# Reshaping a nanobody's interface with a YlbF family regulator

The starting design is a nanobody that sits against the helices of its target, a bacterial YlbF family regulator. Every structure and every change in binding described here is computed rather than measured.

Target sequence: METTIEETAVMQKTRELCQAILDQPNMQSVQRRVKTFMGDEKARGQYDDVVSKGQALQQKQQMSVPLSGEEIADFEQHREALLQNPVAREFMDAQEEMHSVQHTIQQYVTKTLELGRLPTEEDLNGGCCGGHSSCGCGH

Starting nanobody: QVQLQESGGGLVQAGGSLRLSCKASGITVPLSFVTWYRQAPGKERELVALIFVFGITYTVDSVKGRFTISRDNVQNTVYLEMNNLKPEDTAVYYCNAVRRRDLFGYWGQGTQVTVSS

The two are predicted to dock like this:
């Protein structure tokens, strides 16, 4: 049984897309940035501390316990210090880069099937609103 | 809303094995970074293992060679395979996911692992 040319072409392009993801310069450095973070005791400690403080606040909210202004300020101060640490920032940037790649690819495919045509930049960015006025999508 | 749920804990004899699961719900894109922590009574929470996209994993030295972290993005689940368990592995195990913008993160409720000698 023969595979149709269109099915073969889609599979070919899919493999090319996957290879292009791997070939991006920022993707090539992901393992290094993660290993650098894991080997940096200060950055790891700052990250773990912020995450633990966040969990404590989340648990209080789940139990309907009021949060104090001091707890919130303490969390925000440690969060800001973490974001100023270059090793931690590069690690967190890697997380955001991975999410962005996956999200962008998913949006293109989803919107193409929804619209029946290749989406424009507006189609991708206006997914929540698509227009003006009463929309709360960050405008 | 993103939610994480751990499962697979329990009581096991030393030398035994368990597989923990961390299932994510309410997501549209697989979580790019998931961490397992554990906390024994009277001790601080400690990192056990993490998994990142591109097959990148890390386990701490104390469990290296015994624990393996893996993921199934179709099921939105991250696994921690724990082999040759020791009493010092007794703890509540938590999975966690964080993005840069949302450092509150997503936490599970924890699953108890108890290893008897």
């Amino acid at each position: 049984m023969e595979t149709t040319i269109e099915e073969t072409a889609v599979m070919q392009k899919t493999r090319e897309l996957c290879q292009a993801i791997l070939d991006q310069p920022n993707m090539q450095s992901v393992q290094r940035r993660v290993k650098t973070f894991m080997g940096d005791e200060k950055a790891r400690g700052q990250y773990d501390d912020v995450v633990s403080k966040g969990q404590a606040l989340q648990q209080k909210q789940q139990m309907s316990v009021p949060l104090s202004g001091e707890e919130i300020a303490d969390f925000e101060q440690h969060r800001e210090a973490l974001l100023q640490n270059p090793v931690a920032r590069e690690f967190m940037d890697a997380q955001e880069e991975m999410h962005s790649v996956q999200h962008t690819i998913q949006q293109y495919v989803t919107k193409t099937l929804e619209l029946g045509r290749l989406p424009t930049e507006e189609d991708l960015n206006g997914g929540c609103c698509g227009g003006h006025s009463s929309c709360g999508c960050g405008h | 809303q993103v939610q994480l749920q751990e499962s697979g804990g329990g009581l096991v004899q030393a030398g035994g094995s368990l597989r923990l699961s961390c299932k994510a719900s309410g997501i549209t894109v697989p979580l790019s970074f998931v961490t397992w922590y554990r906390q024994a009574p009277g001790k601080e929470r400690e990192l056990v293992a993490l998994i990142f996209v591109f097959g990148i994993t890390y386990t701490v030295d104390s469990v290296k060679g015994r624990f393996t972290i893996s993921r199934d993005n179709v099921q939105n689940t991250v696994y921690l395979e724990m082999n040759n368990l020791k009493p010092e592995d007794t703890a509540v195990y938590y999975c966690n996911a964080v993005r840069r913008r949302d450092l509150f993160g997503y936490w599970g409720q924890g699953t108890q692992v108890t290893v008897s000698s």

Residues are numbered sequentially along each chain, without an antibody numbering scheme. The binder's CDR1 reaches target Y47, F91, Q95, Q102 and Q106, while CDR2 lies on a largely hydrophobic surface that includes target I21, V34, M38 and M98. CDR3 covers another patch around target V50, L57, F75 and M92. The framework also takes part, with binder Y37 and R45 hydrogen bonding to target D48 and Q55, respectively.

Each variant adds mutations to the incumbent, the best binder design so far, and is compared with it.

## The CDR3 patch and the neighboring loops

The first variant combines L103Y and G105R. Binder L103 rests against target V50, R79 and M92, and G105 grazes target Q58. Given these mutations, the model would expect greatly diminished binding. The variant cannot be placed reliably, so there are no contacts to interpret. Either enlargement might crowd the interface.

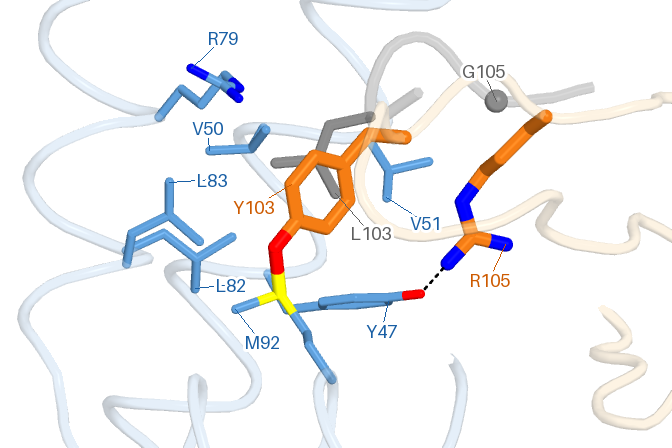
L103Y and G105R with target Y47, V50, R79 and M92, showing old side chains in gray, new ones in orange and target residues in blue. Here and below, any dashes link polar atoms that lie close in one sampled model; some don't hold up in repeat predictions, and the text doesn't count them.

Next come F33Y and Y58H, where the phenylalanine meets target Y47, F91 and Q95 and the tyrosine meets target M38. Seemingly, this variant's predicted affinity is lower than the incumbent's. Both new residues keep those partners, and H58 adds a hydrogen bond to target R44, while binder F54 leaves target I21. The contacts offer no clear explanation, but they show that an extra hydrogen bond need not improve a design.

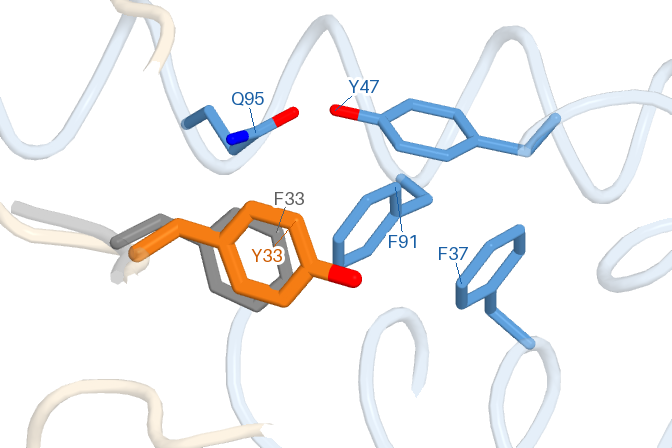
F33Y beside target F37, Y47, F91 and Q95.

I56S changes a CDR2 residue that touches target V30 and Q31. Swap in the serine and the nanobody ends up a weaker binder in the prediction. S56 holds no lasting contact, although nearby binder residues pick up new ones. A small polar side chain probably cannot replace the isoleucine's hydrophobic packing.

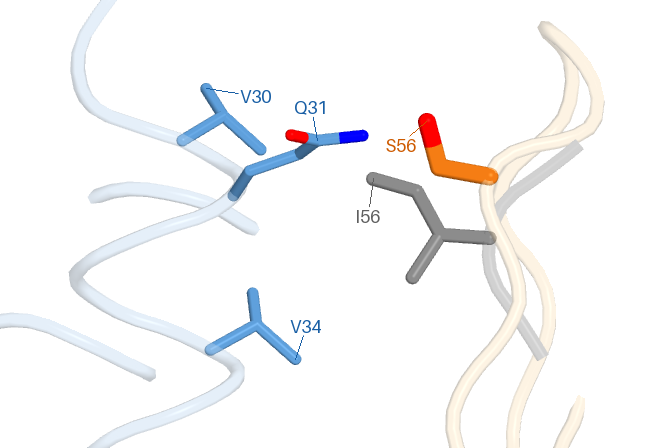
I56S near target V30, Q31 and V34.

In CDR3, R100L replaces an arginine that only brushes target E96, and F104W enlarges a ring lying against target L57 and F75. Given this pair, the model would expect essentially unaltered binding, and the incumbent stays. L100 reaches target Q95 and H99, and W104 adds target Q58, but binder F54 loses target I21. Gains and losses may cancel.

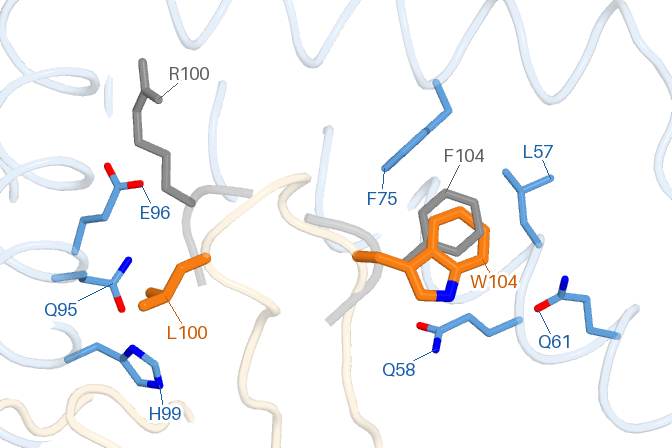
F104W and R100L with target L57, Q58, F75, Q95 and H99.

R101I and L103M alter an arginine at the fringe of target R79 and E96 and the leucine against target V50, R79 and M92. The variant's computed affinity appears about the same as the incumbent's, so neither mutation is kept. I101 remains peripheral, and M103 retains the leucine's partners. Methionine, flexible and similarly hydrophobic, seems a reasonable stand-in.

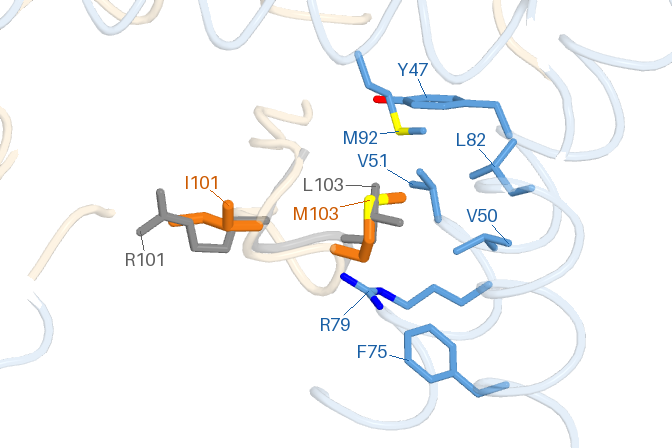
L103M and R101I with target V50, F75, R79 and M92.

F52Y adds a hydroxyl to a ring that contacts target V34, Q95 and M98, while L103A shortens that same CDR3 leucine. Swap in both and the nanobody is predicted to bind far more weakly. No dependable arrangement of the complex emerges. Burying a hydroxyl or emptying a hydrophobic site could each be costly, and the pair does not separate them.

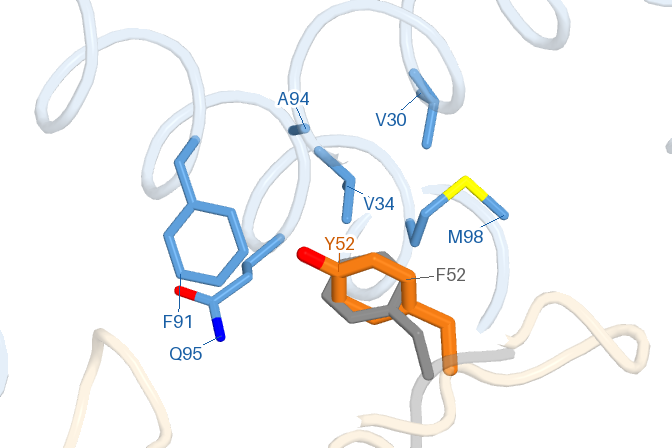
F52Y among target V34, F91, Q95 and M98.

## Around target M38 and the rim of the interface

Y58E replaces the tyrosine on target M38, and R99D reverses a charge that has no steady partner on the target. Given these mutations, the model would expect improved binding, and this variant becomes the incumbent. E58 lies along target V34, K35 and M38, while D99 stays unengaged. Binder L50 also gains target F91, and binder F54 gains target V101. Glutamate plausibly suits the positive charge of target K35, although no salt bridge is seen and R99D may contribute indirectly.

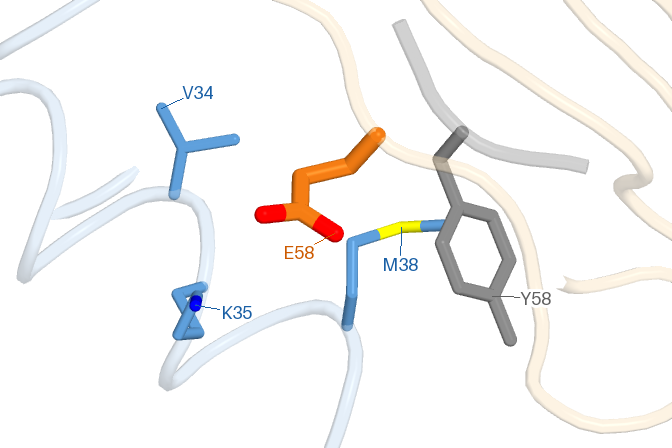
Y58E beside target V34, K35 and M38.

On that background come P30E and L103T. The proline's backbone hydrogen bonds to target Q102, and the leucine now touches target Y47, V50 and M92. Seemingly, the variant's modelled affinity is lower than the incumbent's. Neither new residue keeps a stable contact, and binder V29 and S32 lose packing against target Q106 and H99. Proline may help shape CDR1, and threonine is probably too short and polar for the CDR3 patch.

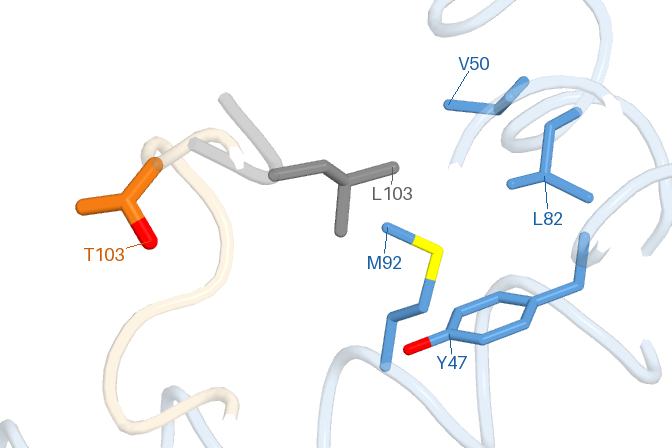
L103T with target Y47, V50, L82 and M92.

L50V trims a binder residue that touches target V34, M38 and F91. Swap in valine and the nanobody ends up a stronger predicted binder, so the mutation joins Y58E and R99D in the incumbent. The valine touches only target M38. The gain belongs to this mutation, yet the contacts do not explain it; a smaller side chain might relieve crowding.

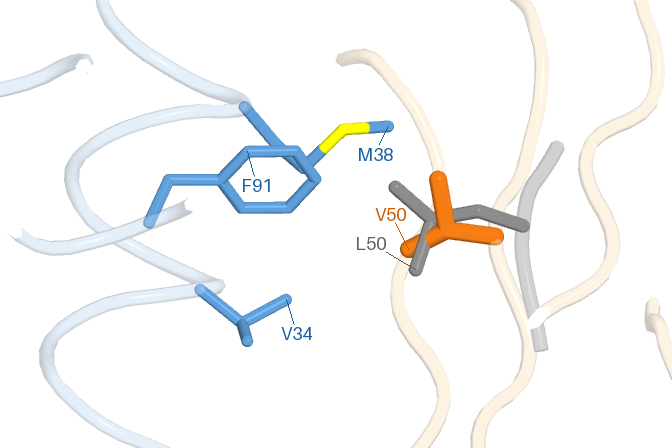
Binder L50V near target V34, M38 and F91.

## The hydrophobic patches and their polar borders

F54Y modifies the CDR2 ring that nestles among target I21, M27, M98 and V101. Given this single added hydroxyl, the model would expect sharply diminished binding. Y54 loses target V101 but keeps the other partners. So modest a shift suggests that the main cost is placing a polar group in nonpolar surroundings.

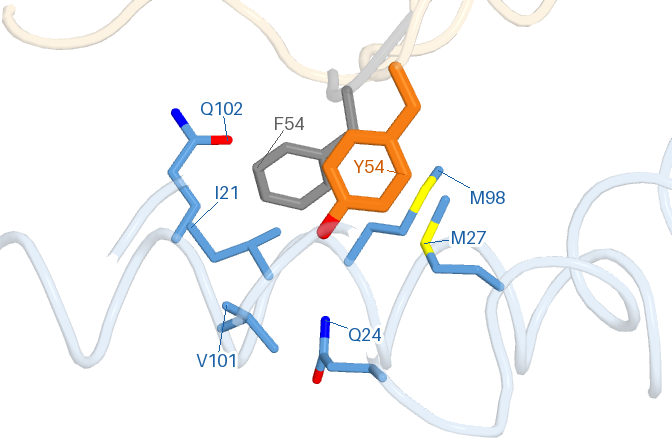
F54Y among target I21, M27, M98 and V101.

S32W and L103W put tryptophans in place of a serine hydrogen bonded to target H99 and the leucine on target Y47, V50 and M92. The variant's predicted affinity comes out lower than the incumbent's. W32 touches target H99 without the hydrogen bond. W103 spreads onto target V51, F75 and L82, but binder F104 loses target G54, L57 and F75. The bulky ring may win its contacts at its neighbor's expense.

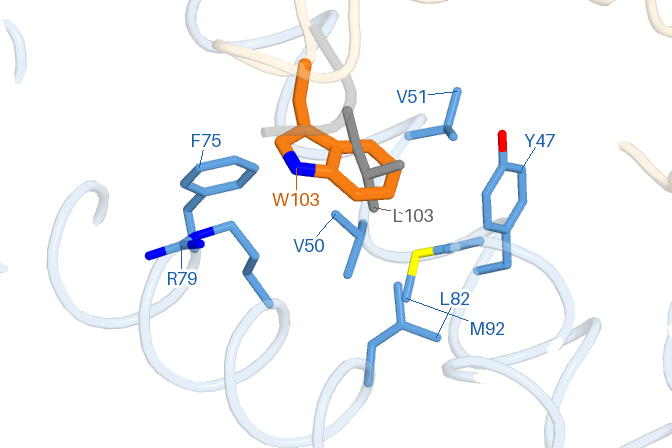
L103W with target Y47, V50, V51, F75, L82 and M92.

E58K reverses the charge beside target K35 and M38, and R100K replaces an arginine now resting on target E96 and H99. Swap in these lysines and the nanobody ends up a much weaker binder in the model. K58 retains only target M38, K100 finds no steady partner, and CDR1 loses contacts, though binder R101 gains a salt bridge to target E96. Repulsion between binder K58 and target K35 is a plausible contributor.

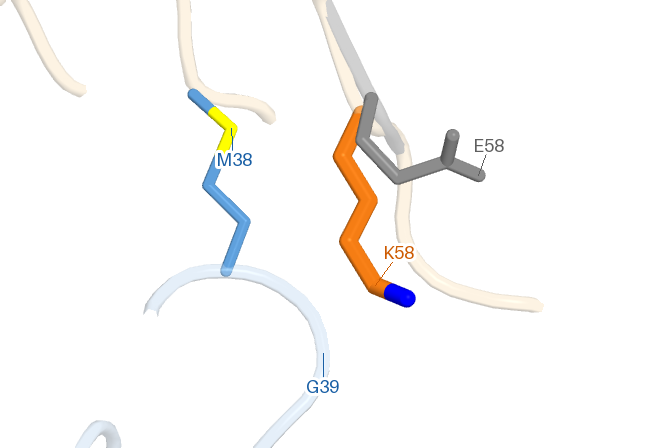
E58K near target M38 and G39, with the old binder laid onto the new pose.

F33V removes a ring lying against target F91 and Q95, and D102Q neutralizes a residue that skims target F75 and R79. Given both, the model would expect diminished binding. V33 keeps target Q95 but no longer reaches F91, while Q102 remains marginal. Lost aromatic packing is the likelier cause, though it is not tested alone.

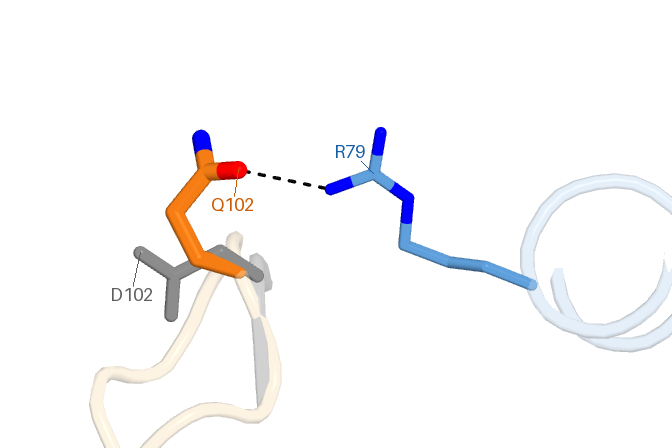
D102Q beside target R79.

F52L and L103F exchange residue types between two loops. Binder F52 contacts target V34, F91, Q95 and M98, and binder L103 contacts target Y47, V50 and M92. Seemingly, this variant's predicted affinity is higher than the incumbent's, and both mutations are carried forward. L52 gives up only target F91. F103 leaves target M92 and spans Y47, V50, V51, F75 and R79, while binder F104 trades target F75 for Q61. Phenylalanine may fill the patch with less disruption than tryptophan, but the two mutations share the credit.

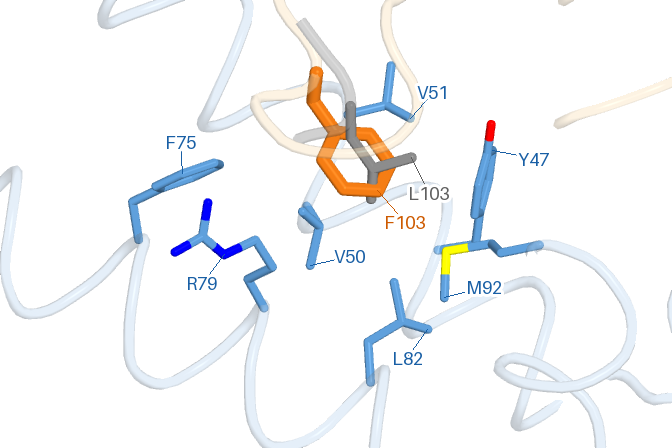
L103F among target Y47, V50, V51, F75 and R79.

## The CDR2 tip and adjoining CDR1

S32N and F54W change the serine bonded to target H99 and the ring now touching target I21, M98, V101 and Q102. Swap them in and the nanobody is expected to bind more weakly. N32 hydrogen bonds to target Q102 instead, and binder P30 loses its backbone bond to that residue. W54 gains target M27 but loses V101. A rearranged CDR1 or an oversized ring could be responsible.

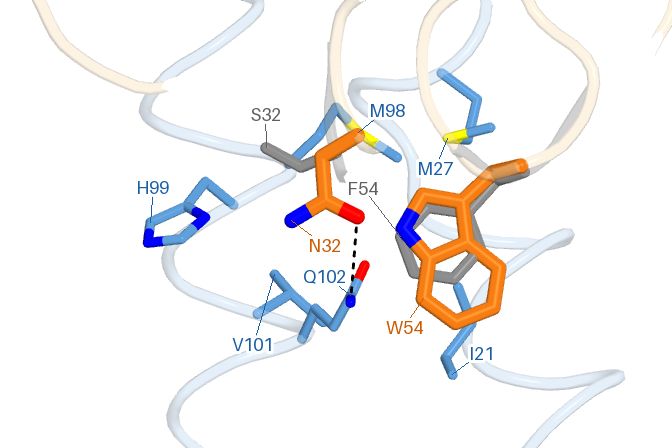
F54W and S32N with target I21, M27, M98, H99 and Q102.

V50L restores leucine where the binder's valine touches target M38, and F54A removes the ring from target I21, M98, V101 and Q102. Given these mutations, the model would expect greatly diminished binding. L50 regains target V34 and F91, but A54 reaches only target M27. The variant undoes an earlier gain and probably also leaves a hydrophobic hollow unfilled.

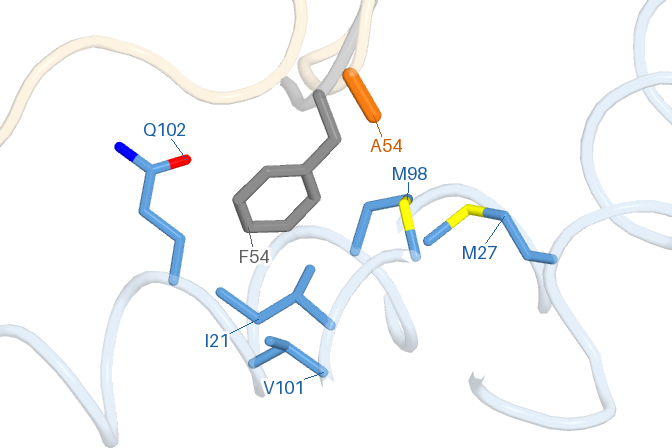
F54A with target I21, M27, M98, V101 and Q102.

I56R introduces a charge where isoleucine now lies against target V30, V34 and M98. The variant's computed affinity is far lower than the incumbent's. R56 leaves those partners, touching target Q31 and hydrogen bonding to the backbone of target M27. Binder F54 slips off target M98, and binder S32 loses its bond to target H99. As with serine, a polar side chain seems a poor substitute for nonpolar packing here.

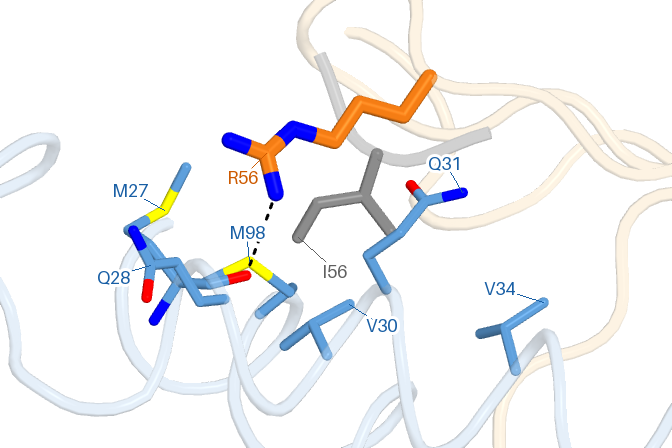
I56R near target M27, V30, Q31, V34 and M98.

F33Y and F54R alter the ring on target F91 and Q95 and the ring on target I21, M98, V101 and Q102. Swap in this pair and the nanobody ends up a far weaker predicted binder. Y33 hydrogen bonds to target Y47 but loses F91, R54 makes no lasting contact, and other CDR1 contacts fall away. Arginine's poor match to a hydrophobic site probably matters, in keeping with the other replacements of binder F54.

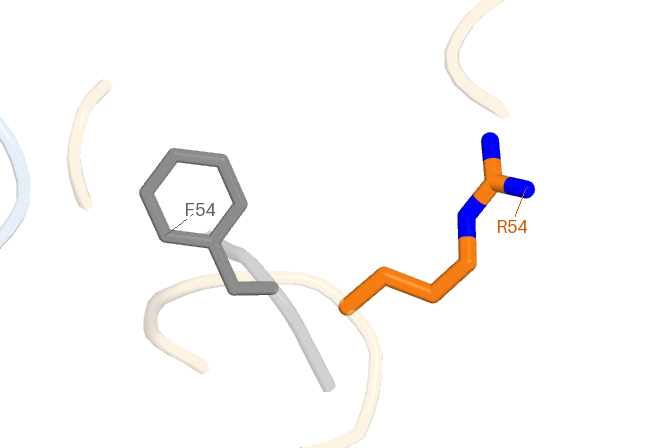
F54R with the old binder laid onto the new pose and no target residue close enough to be drawn.

## The interface as a whole

The best design carries L50V, F52L, Y58E, R99D and L103F, and its predicted binding is far better than that of the starting nanobody.

Final nanobody: QVQLQESGGGLVQAGGSLRLSCKASGITVPLSFVTWYRQAPGKERELVAVILVFGITETVDSVKGRFTISRDNVQNTVYLEMNNLKPEDTAVYYCNAVDRRDFFGYWGQGTQVTVSS

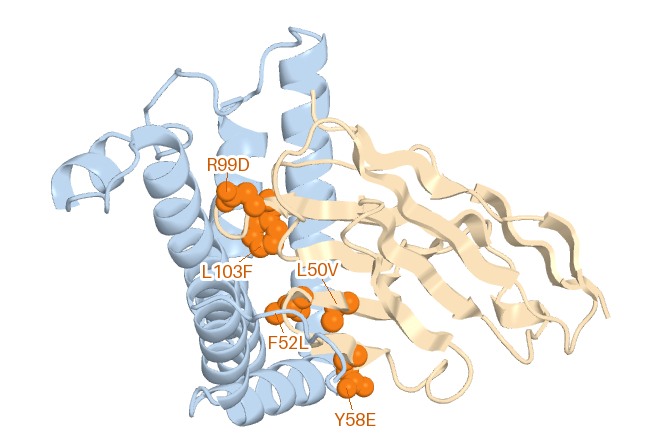
The whole final complex, with the target in pale blue, the binder in pale orange and side chains that differ from the start as orange spheres.

The predictions favor a binder that covers both hydrophobic patches with nonpolar side chains of fitting size. The clearest evidence comes from single mutations in CDR2. Binder position 54 prefers phenylalanine against target I21, M98 and V101, position 56 prefers isoleucine against target V30, V34 and M98, and position 50 does better with valine than leucine beside target M38.

Paired mutations suggest, less firmly, phenylalanine at binder position 103 together with leucine at 52, phenylalanine at 33, and glutamate at 58, near target K35, together with aspartate at 99. Around these, the favored design keeps hydrogen bonds from binder P30, S32, Y37 and R45, packing from binder F104 and W107, and a salt bridge between binder R100 and target E96.

The predictions disfavor polar or charged replacements at binder positions 54 and 56, even an added hydroxyl on F54. Variants with alanine or tryptophan at 54, lysine at 58, or a small, polar or very bulky residue at 103 also fare poorly, though each carries a second mutation. Against this target, a well-fitted hydrophobic side chain appears to matter more than an extra contact or hydrogen bond.